# Mutating a nanobody against an autophagy-related protein

The target was a eukaryotic autophagy-related protein: MAKISFKMEHPLERRQAEAARIREKYPDRIPVIVERAEKSDIPDIDKKKYLVPADLTVGQFVYVVRKRIKLTPEKAIFIFIKNILPPTAAMMSAIYEENKDEDGFLYMTYSGENTFGSLIM

The starting design was a 121-residue nanobody: QVQLVESGGGLVQAGGSLRLSCAASGFTVSTYIMGWYRQAPGKQRELVAAIDSSGATGYADFVKGRFTISRGNAKNTVYLQMNSLSVEDTAVYYCATALIDPSLGIGLMYWGQGTQVTVSS

Structure prediction before any mutation:
């Protein structure tokens, strides 16, 4: 029925342990969870968990997401962190430090339409 | 060039009202989603209200009933009428929009400089 989010699928203690393990083993990588916004008509992503180079920009990472979901060139993608569309020139490391979850992952949601997250439904 | 300029903030007594304005240039406010966000000291920026191109509005749970978002198309300006203000409403208020970067096909937020709202008891 409804797609289960990464947080619903994995208990907090497991998520915390996994993020800590990644940061210890790969200190130059950012652990990121990418999920489709509910009720969006944009294609779903086949892989949710990414280890992103810390010096990658947001724009460069969004390009990876576009390729992964095979989004056609005429379609736009809106990618959110806590209901905000981050600047494309920002470094993923800076975004991570400011926005990481208590479990140590950075959560990003994507949509094919601009709704500022969930307010206008 | 896209610009958003907020005004109308200031000091107001609890129970009072303020009307914030966001003058936009470089795009037409009636054709894009417009939003108000706020950031209190020590807190993350949070979405307060939004209005889309159809005129549909949405409000965060904490402000419903007290605030009204609207736009004046002739002046290319978006407003936030704030009534029954309390100390918890003290924050810098930001106007925002999301436009599509045609080279990347990604939604980007554009922010104003913010206007301070301070509610005294």

All structures and binding outcomes here were predicted computationally, and none was measured. Numbering runs sequentially along each chain and follows no antibody scheme.

The nanobody's CDR3 lay along a target strand, with G105 and G107 making backbone hydrogen bonds to target I77. Binder I100 rested on target A76 and F78, and binder I106 on target V62, I77 and T88. Binder I33, L47, A50 and D52 met the target loop spanning N114 to I120. Framework Y37 and W111 covered target I84, while framework Q44 hydrogen-bonded to target K82 and E98. This design served as the first lead.

## 1. M34W+A98I

M34W+A98I was predicted to destabilize the complex greatly. Binder M34 had only grazed target F116, while A98 had packed against it. The mutant could not be placed reliably, so crowding by either larger side chain remained a guess.

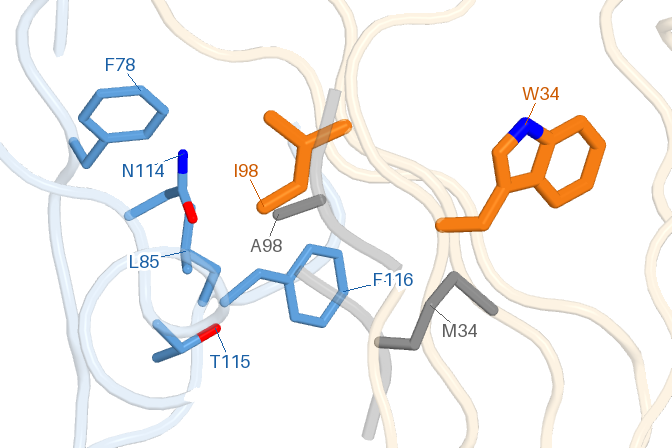
A98I and M34W near target F78, L85 and F116, with old side chains in gray, new ones in orange and target residues in blue. Only one of the repeated predictions is pictured each time, with dashes for its possible hydrogen bonds; some don't hold up in repeat predictions, and the text doesn't count them.

## 2. T57I+L108G

The affinity of T57I+L108G was estimated to be far lower than the current lead's. Binder T57 had brushed target I120, and binder L108 target L85 and T88. No dependable pose emerged, and such light contacts hardly explained the loss, though glycine may have loosened CDR3.

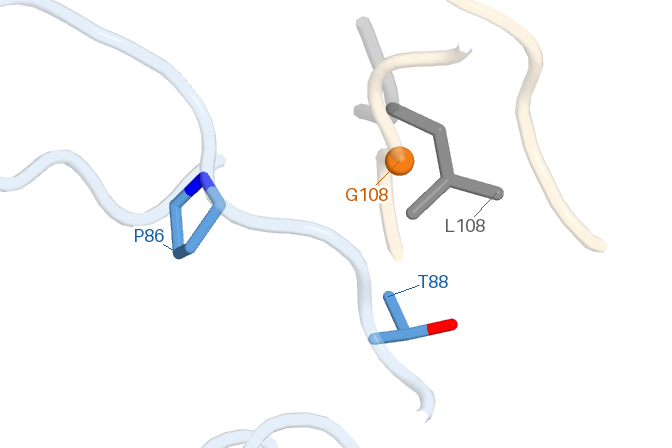
L108G beside target P86 and T88.

## 3. Y59G+T97Y

Predicted affinity for Y59G+T97Y fell sharply. Binder Y59 and T97 had made only glancing contact with target L119 and F116, respectively, and the mutant's placement was uncertain. Removing one ring and adding another may have disturbed the nanobody's own packing.

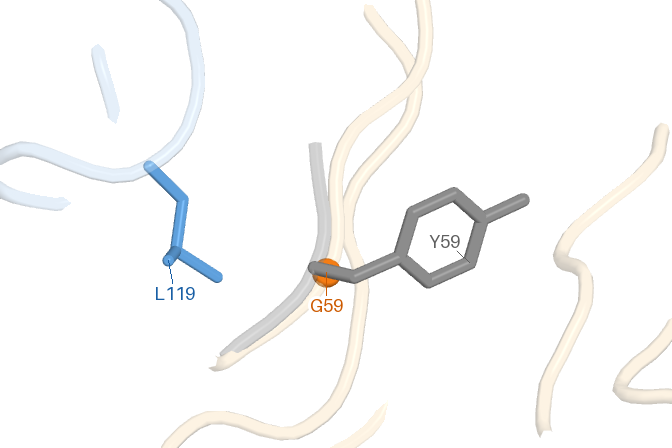
Y59G near target L119, with the mutant laid onto the earlier design's pose.

## 4. I33Y+G105L

I33Y+G105L was modelled to engage the target more strongly than the current lead did, and replaced it. In CDR3, L105 kept glycine's backbone hydrogen bonds to target R66 and I77 and added packing on target E74 and A76. In CDR1, Y33 held target N114 and F116 but gave up T115 and I120. Binder L104 also lost target T88. Leucine plausibly covered surface that glycine had left bare, but neither mutation was tested alone.

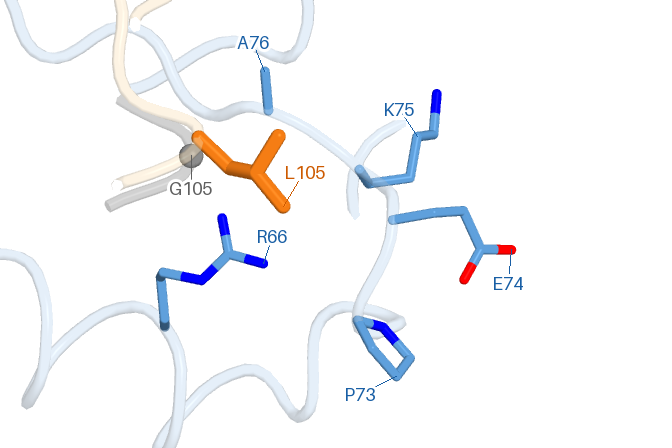
G105L among target R66, E74 and A76.

## 5. Y33D+M109Y

Y33D+M109Y yielded a much looser predicted binder, with no trustworthy pose. Binder Y33 had lain against target N114 and F116, and binder M109 against target L85. A charge beside the phenyl ring, or a rigid ring replacing flexible methionine, could have been responsible.

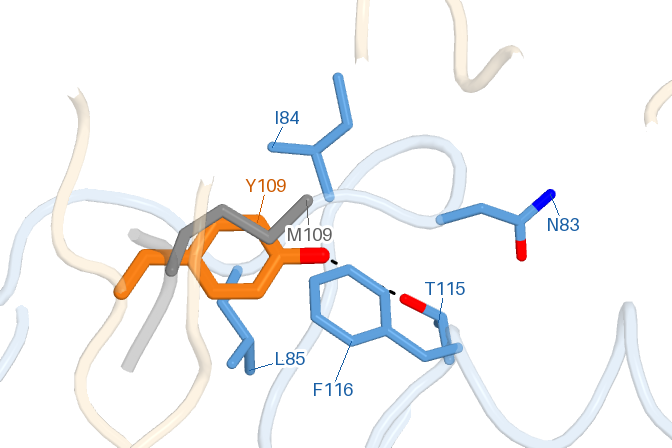
M109Y near target I84, L85 and F116.

## 6. Y33A+A98P

Computed affinity after Y33A+A98P stood far below the current lead's. Alanine removed the binder ring that had covered target N114 and F116, and proline entered CDR3 where A98 had skimmed target F78, L85 and N114. Without a reliable pose, neither effect could be traced.

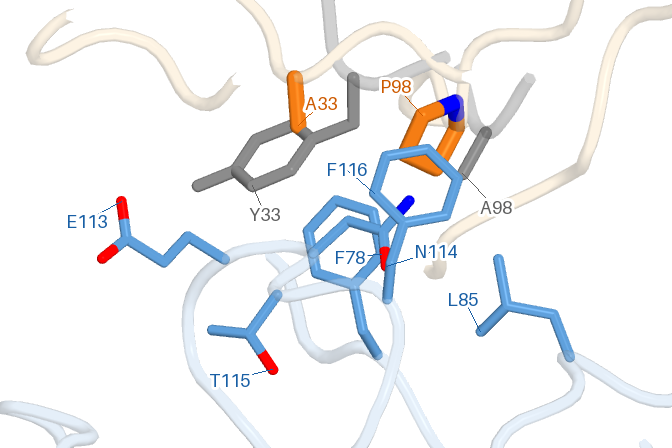
A98P and Y33A near target F78, L85, N114 and F116.

## 7. A98P

A98P alone was predicted to destabilize the complex. Proline packed on target F78 and L85, and binder M109 gained target I84. However, binder Y33 traded target N114 for I120, and binder L47 lost target L119. Proline's constrained backbone may have shifted its neighbours. The milder loss suggested that Y33A had contributed to the previous one.

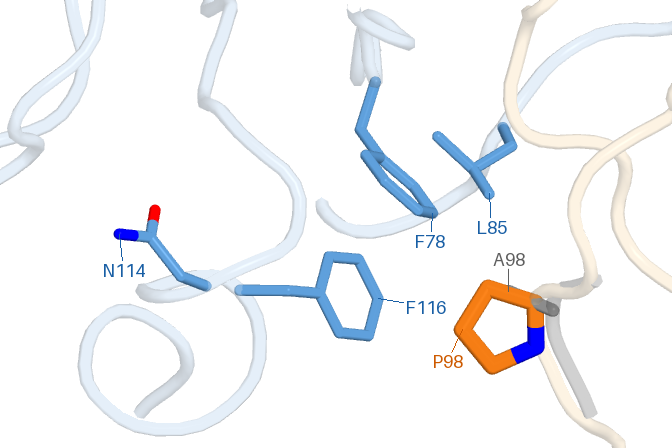
A98P beside target F78, L85, N114 and F116.

## 8. I100M

The I100M mutant's affinity was estimated to be lower than the current lead's. In CDR3, isoleucine had touched both target A76 and F78, whereas methionine kept only A76. New packing by binder Y33 on target T115, and by binder A98 on target F78 and L85, did not compensate. The branched side chain probably fitted the aromatic ring better.

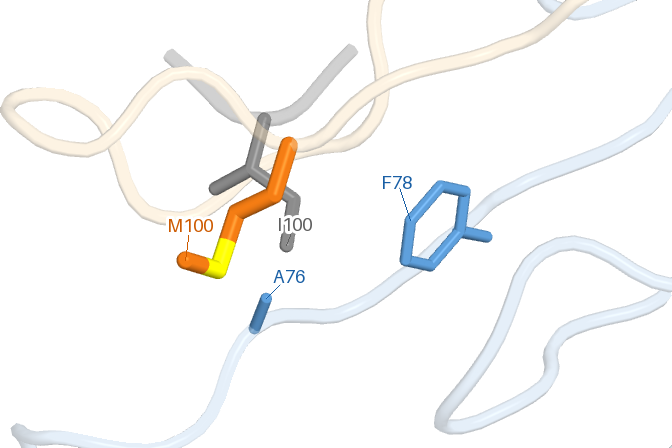
I100M against target A76 and F78.

## 9. Y33G+I106W

Predicted affinity for Y33G+I106W dropped steeply. Binder W106 kept target V62 and T88 and reached G59 and I77 as well, while binder G33 scarcely met target N114 and F116. Either the missing CDR1 side chain or an awkwardly large tryptophan could have outweighed the added contact.

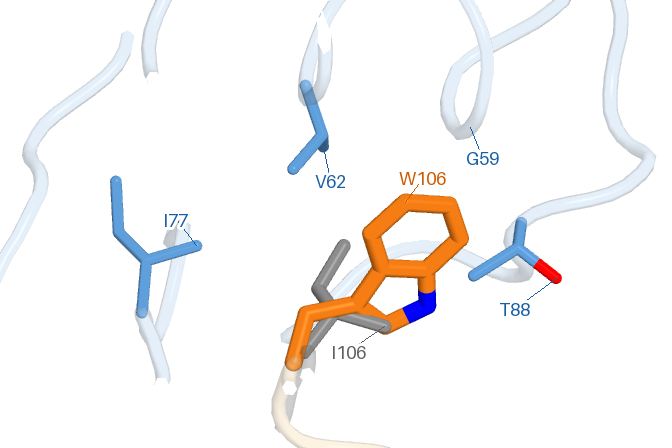
I106W among target G59, V62, I77 and T88.

## 10. G35Q+I51L

G35Q+I51L was modelled to engage the target far less strongly than the current lead did. Binder G35 had made no consistent contact, and I51 had only brushed target I120. The mutant had no dependable pose, and the contacts did not explain the result.

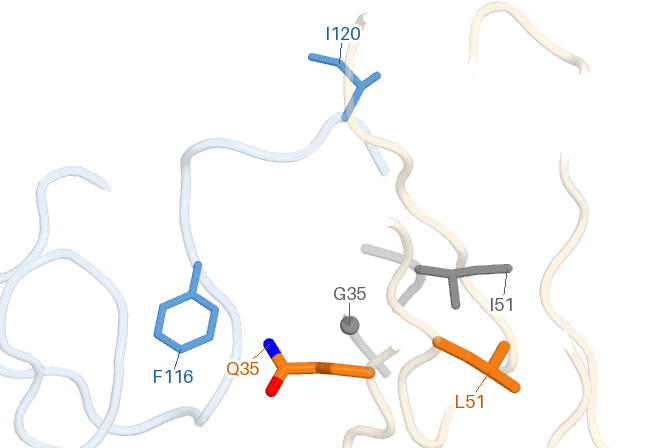
G35Q and I51L near target F116 and I120.

## 11. I100Q

I100Q yielded a looser predicted binder. Like methionine, glutamine kept target A76 but lost F78, and binder Y33 and A98 made the same gains as with I100M. Binder L105 also came off target A76. Both substitutions pointed to a preference for a branched, nonpolar side chain here.

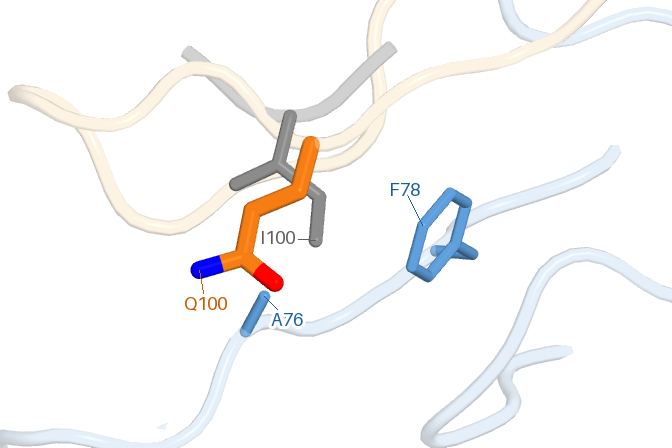
I100Q against target A76 and F78.

## 12. Y32N+L108I

Computed affinity after Y32N+L108I stood above the current lead's, and both mutations were carried forward. Binder position 32 made no persistent contact before or after, and I108 grazed target L85 and T88 just as leucine had. Neighbouring M109 gained packing on target I84. A small loop adjustment was plausible, but could not be assigned to either mutation.

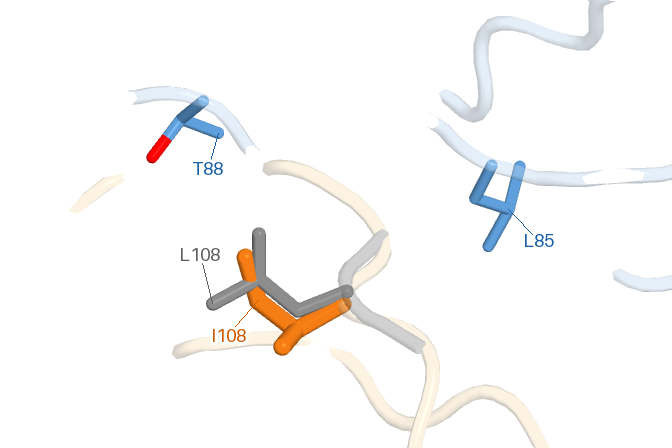
L108I near target L85 and T88.

## 13. A50W+A98Y

A50W+A98Y was predicted to destabilize the complex severely. Binder A50 had lightly touched target L119. Binder A98 had nestled against target F78 and L85, with its backbone hydrogen-bonded to target N114. The mutant could not be placed with confidence, perhaps because the rings needed more room than the methyl groups had occupied.

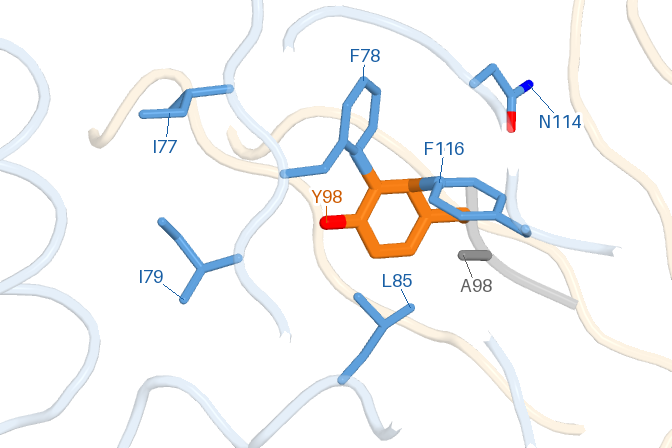
A98Y among target F78, L85, N114 and F116.

## 14. Y33S

The Y33S mutant's affinity was estimated to be higher than the current lead's, and it became the new lead. Serine gave up target T115 but still packed on N114 and F116, and it added a hydrogen bond to the N114 backbone. Binder A50, D52 and A98 gained packing on target F116, I120 and N114, respectively. A short side chain with a hydroxyl apparently held this target loop while letting it settle closer.

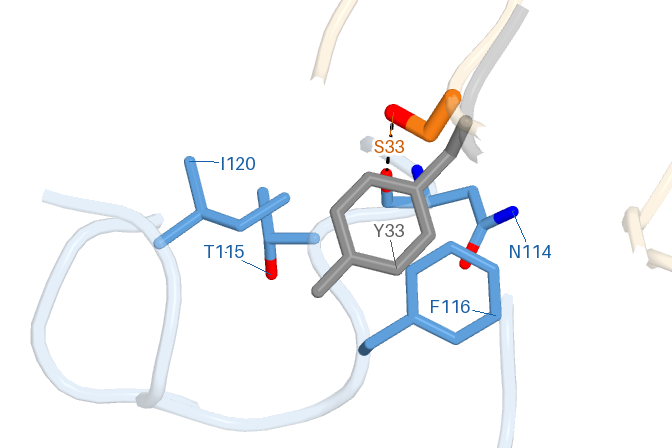
Y33S beside target N114, T115, F116 and I120.

## 15. D52A+A98Y

Predicted affinity for D52A+A98Y fell a long way. Binder Y98 kept alanine's partners, added target F80 and F116, and hydrogen-bonded to the backbone of target N83. In CDR2, A52 lost the aspartate's contact with target I120. That loss, or strain from fitting the tyrosine, may have cost more than the new contacts returned.

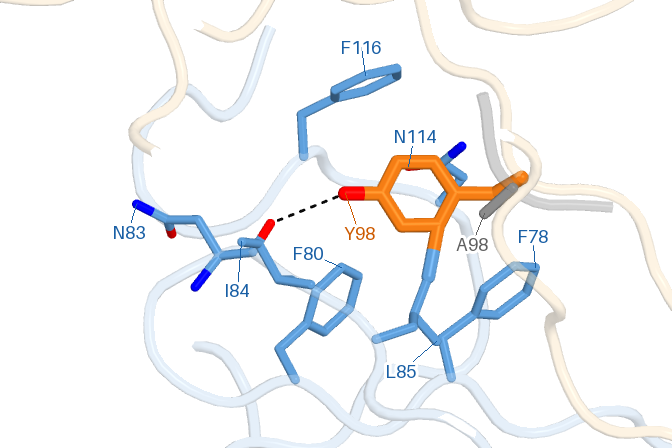
A98Y among target F78, F80, N83, L85 and F116.

## 16. T57S+G107A

T57S+G107A was modelled to engage the target less strongly than the current lead did. Binder position 57 stayed peripheral, brushing target I120 instead of L119. Binder A107 kept the backbone bond to target I77 and added packing on F78, while binder A98 lost target N114. The extra methyl may have nudged CDR3, although G107A was not tested alone.

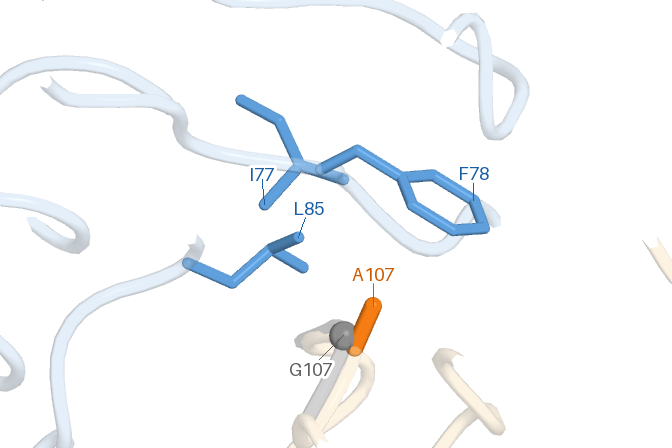
G107A beside target I77, F78 and L85.

## 17. L105W

L105W yielded a looser predicted binder. Tryptophan retained leucine's backbone bonds to target R66 and I77 and its packing on E74 and A76. The larger ring found no new partner, and the unchanged contacts left the decline unexplained.

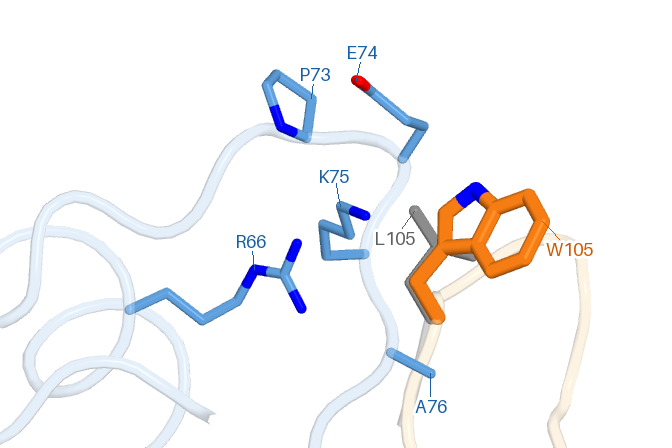
L105W among target R66, E74 and A76.

## The final design

The best design overall came from mutant 14: QVQLVESGGGLVQAGGSLRLSCAASGFTVSTNSMGWYRQAPGKQRELVAAIDSSGATGYADFVKGRFTISRGNAKNTVYLQMNSLSVEDTAVYYCATALIDPSLLIGIMYWGQGTQVTVSS

It carried Y32N+I33S+G105L+L108I relative to the start. It was predicted to bind far better, and its interface was modelled with confidence.

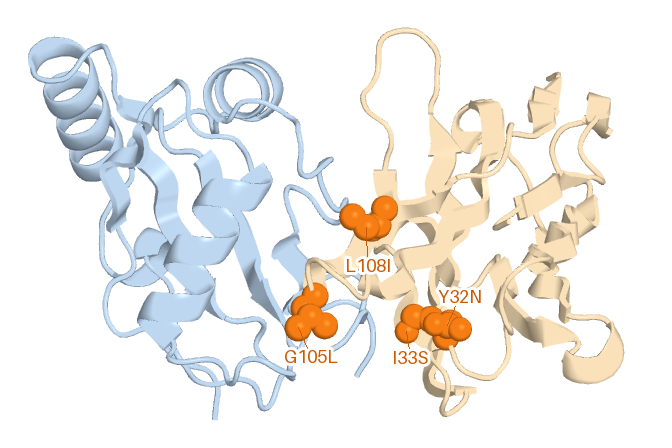
The whole final complex, with the target in pale blue, the binder in pale orange and side chains that differ from the start as orange spheres.

## What this target wants from a binder

The predictions favored a CDR3 that paired its backbone with target I77 through positions 105 and 107, flanked by medium-sized nonpolar side chains. Leucine did better than tryptophan at binder 105, and isoleucine did better than methionine or glutamine at binder 100, where it reached target F78. Binder I106, G107 and M109 were retained, although their replacements were tested only in pairs.

Against target N114 and F116, the predictions favored a small hydrogen-bonding serine at binder 33 and alanine at binder 98. Binder A50 and D52 met target I120. Framework Y37, Q44, L47 and W111 supplied contacts around target K82 to I84, but were never varied.

The predictions argued against proline at binder 98. Every mutant with a bulky residue there, or with aspartate, alanine or glycine at binder 33, also fared far worse, though always alongside a second mutation. Enlarging a side chain to touch more of the target was no dependable route to better predicted binding.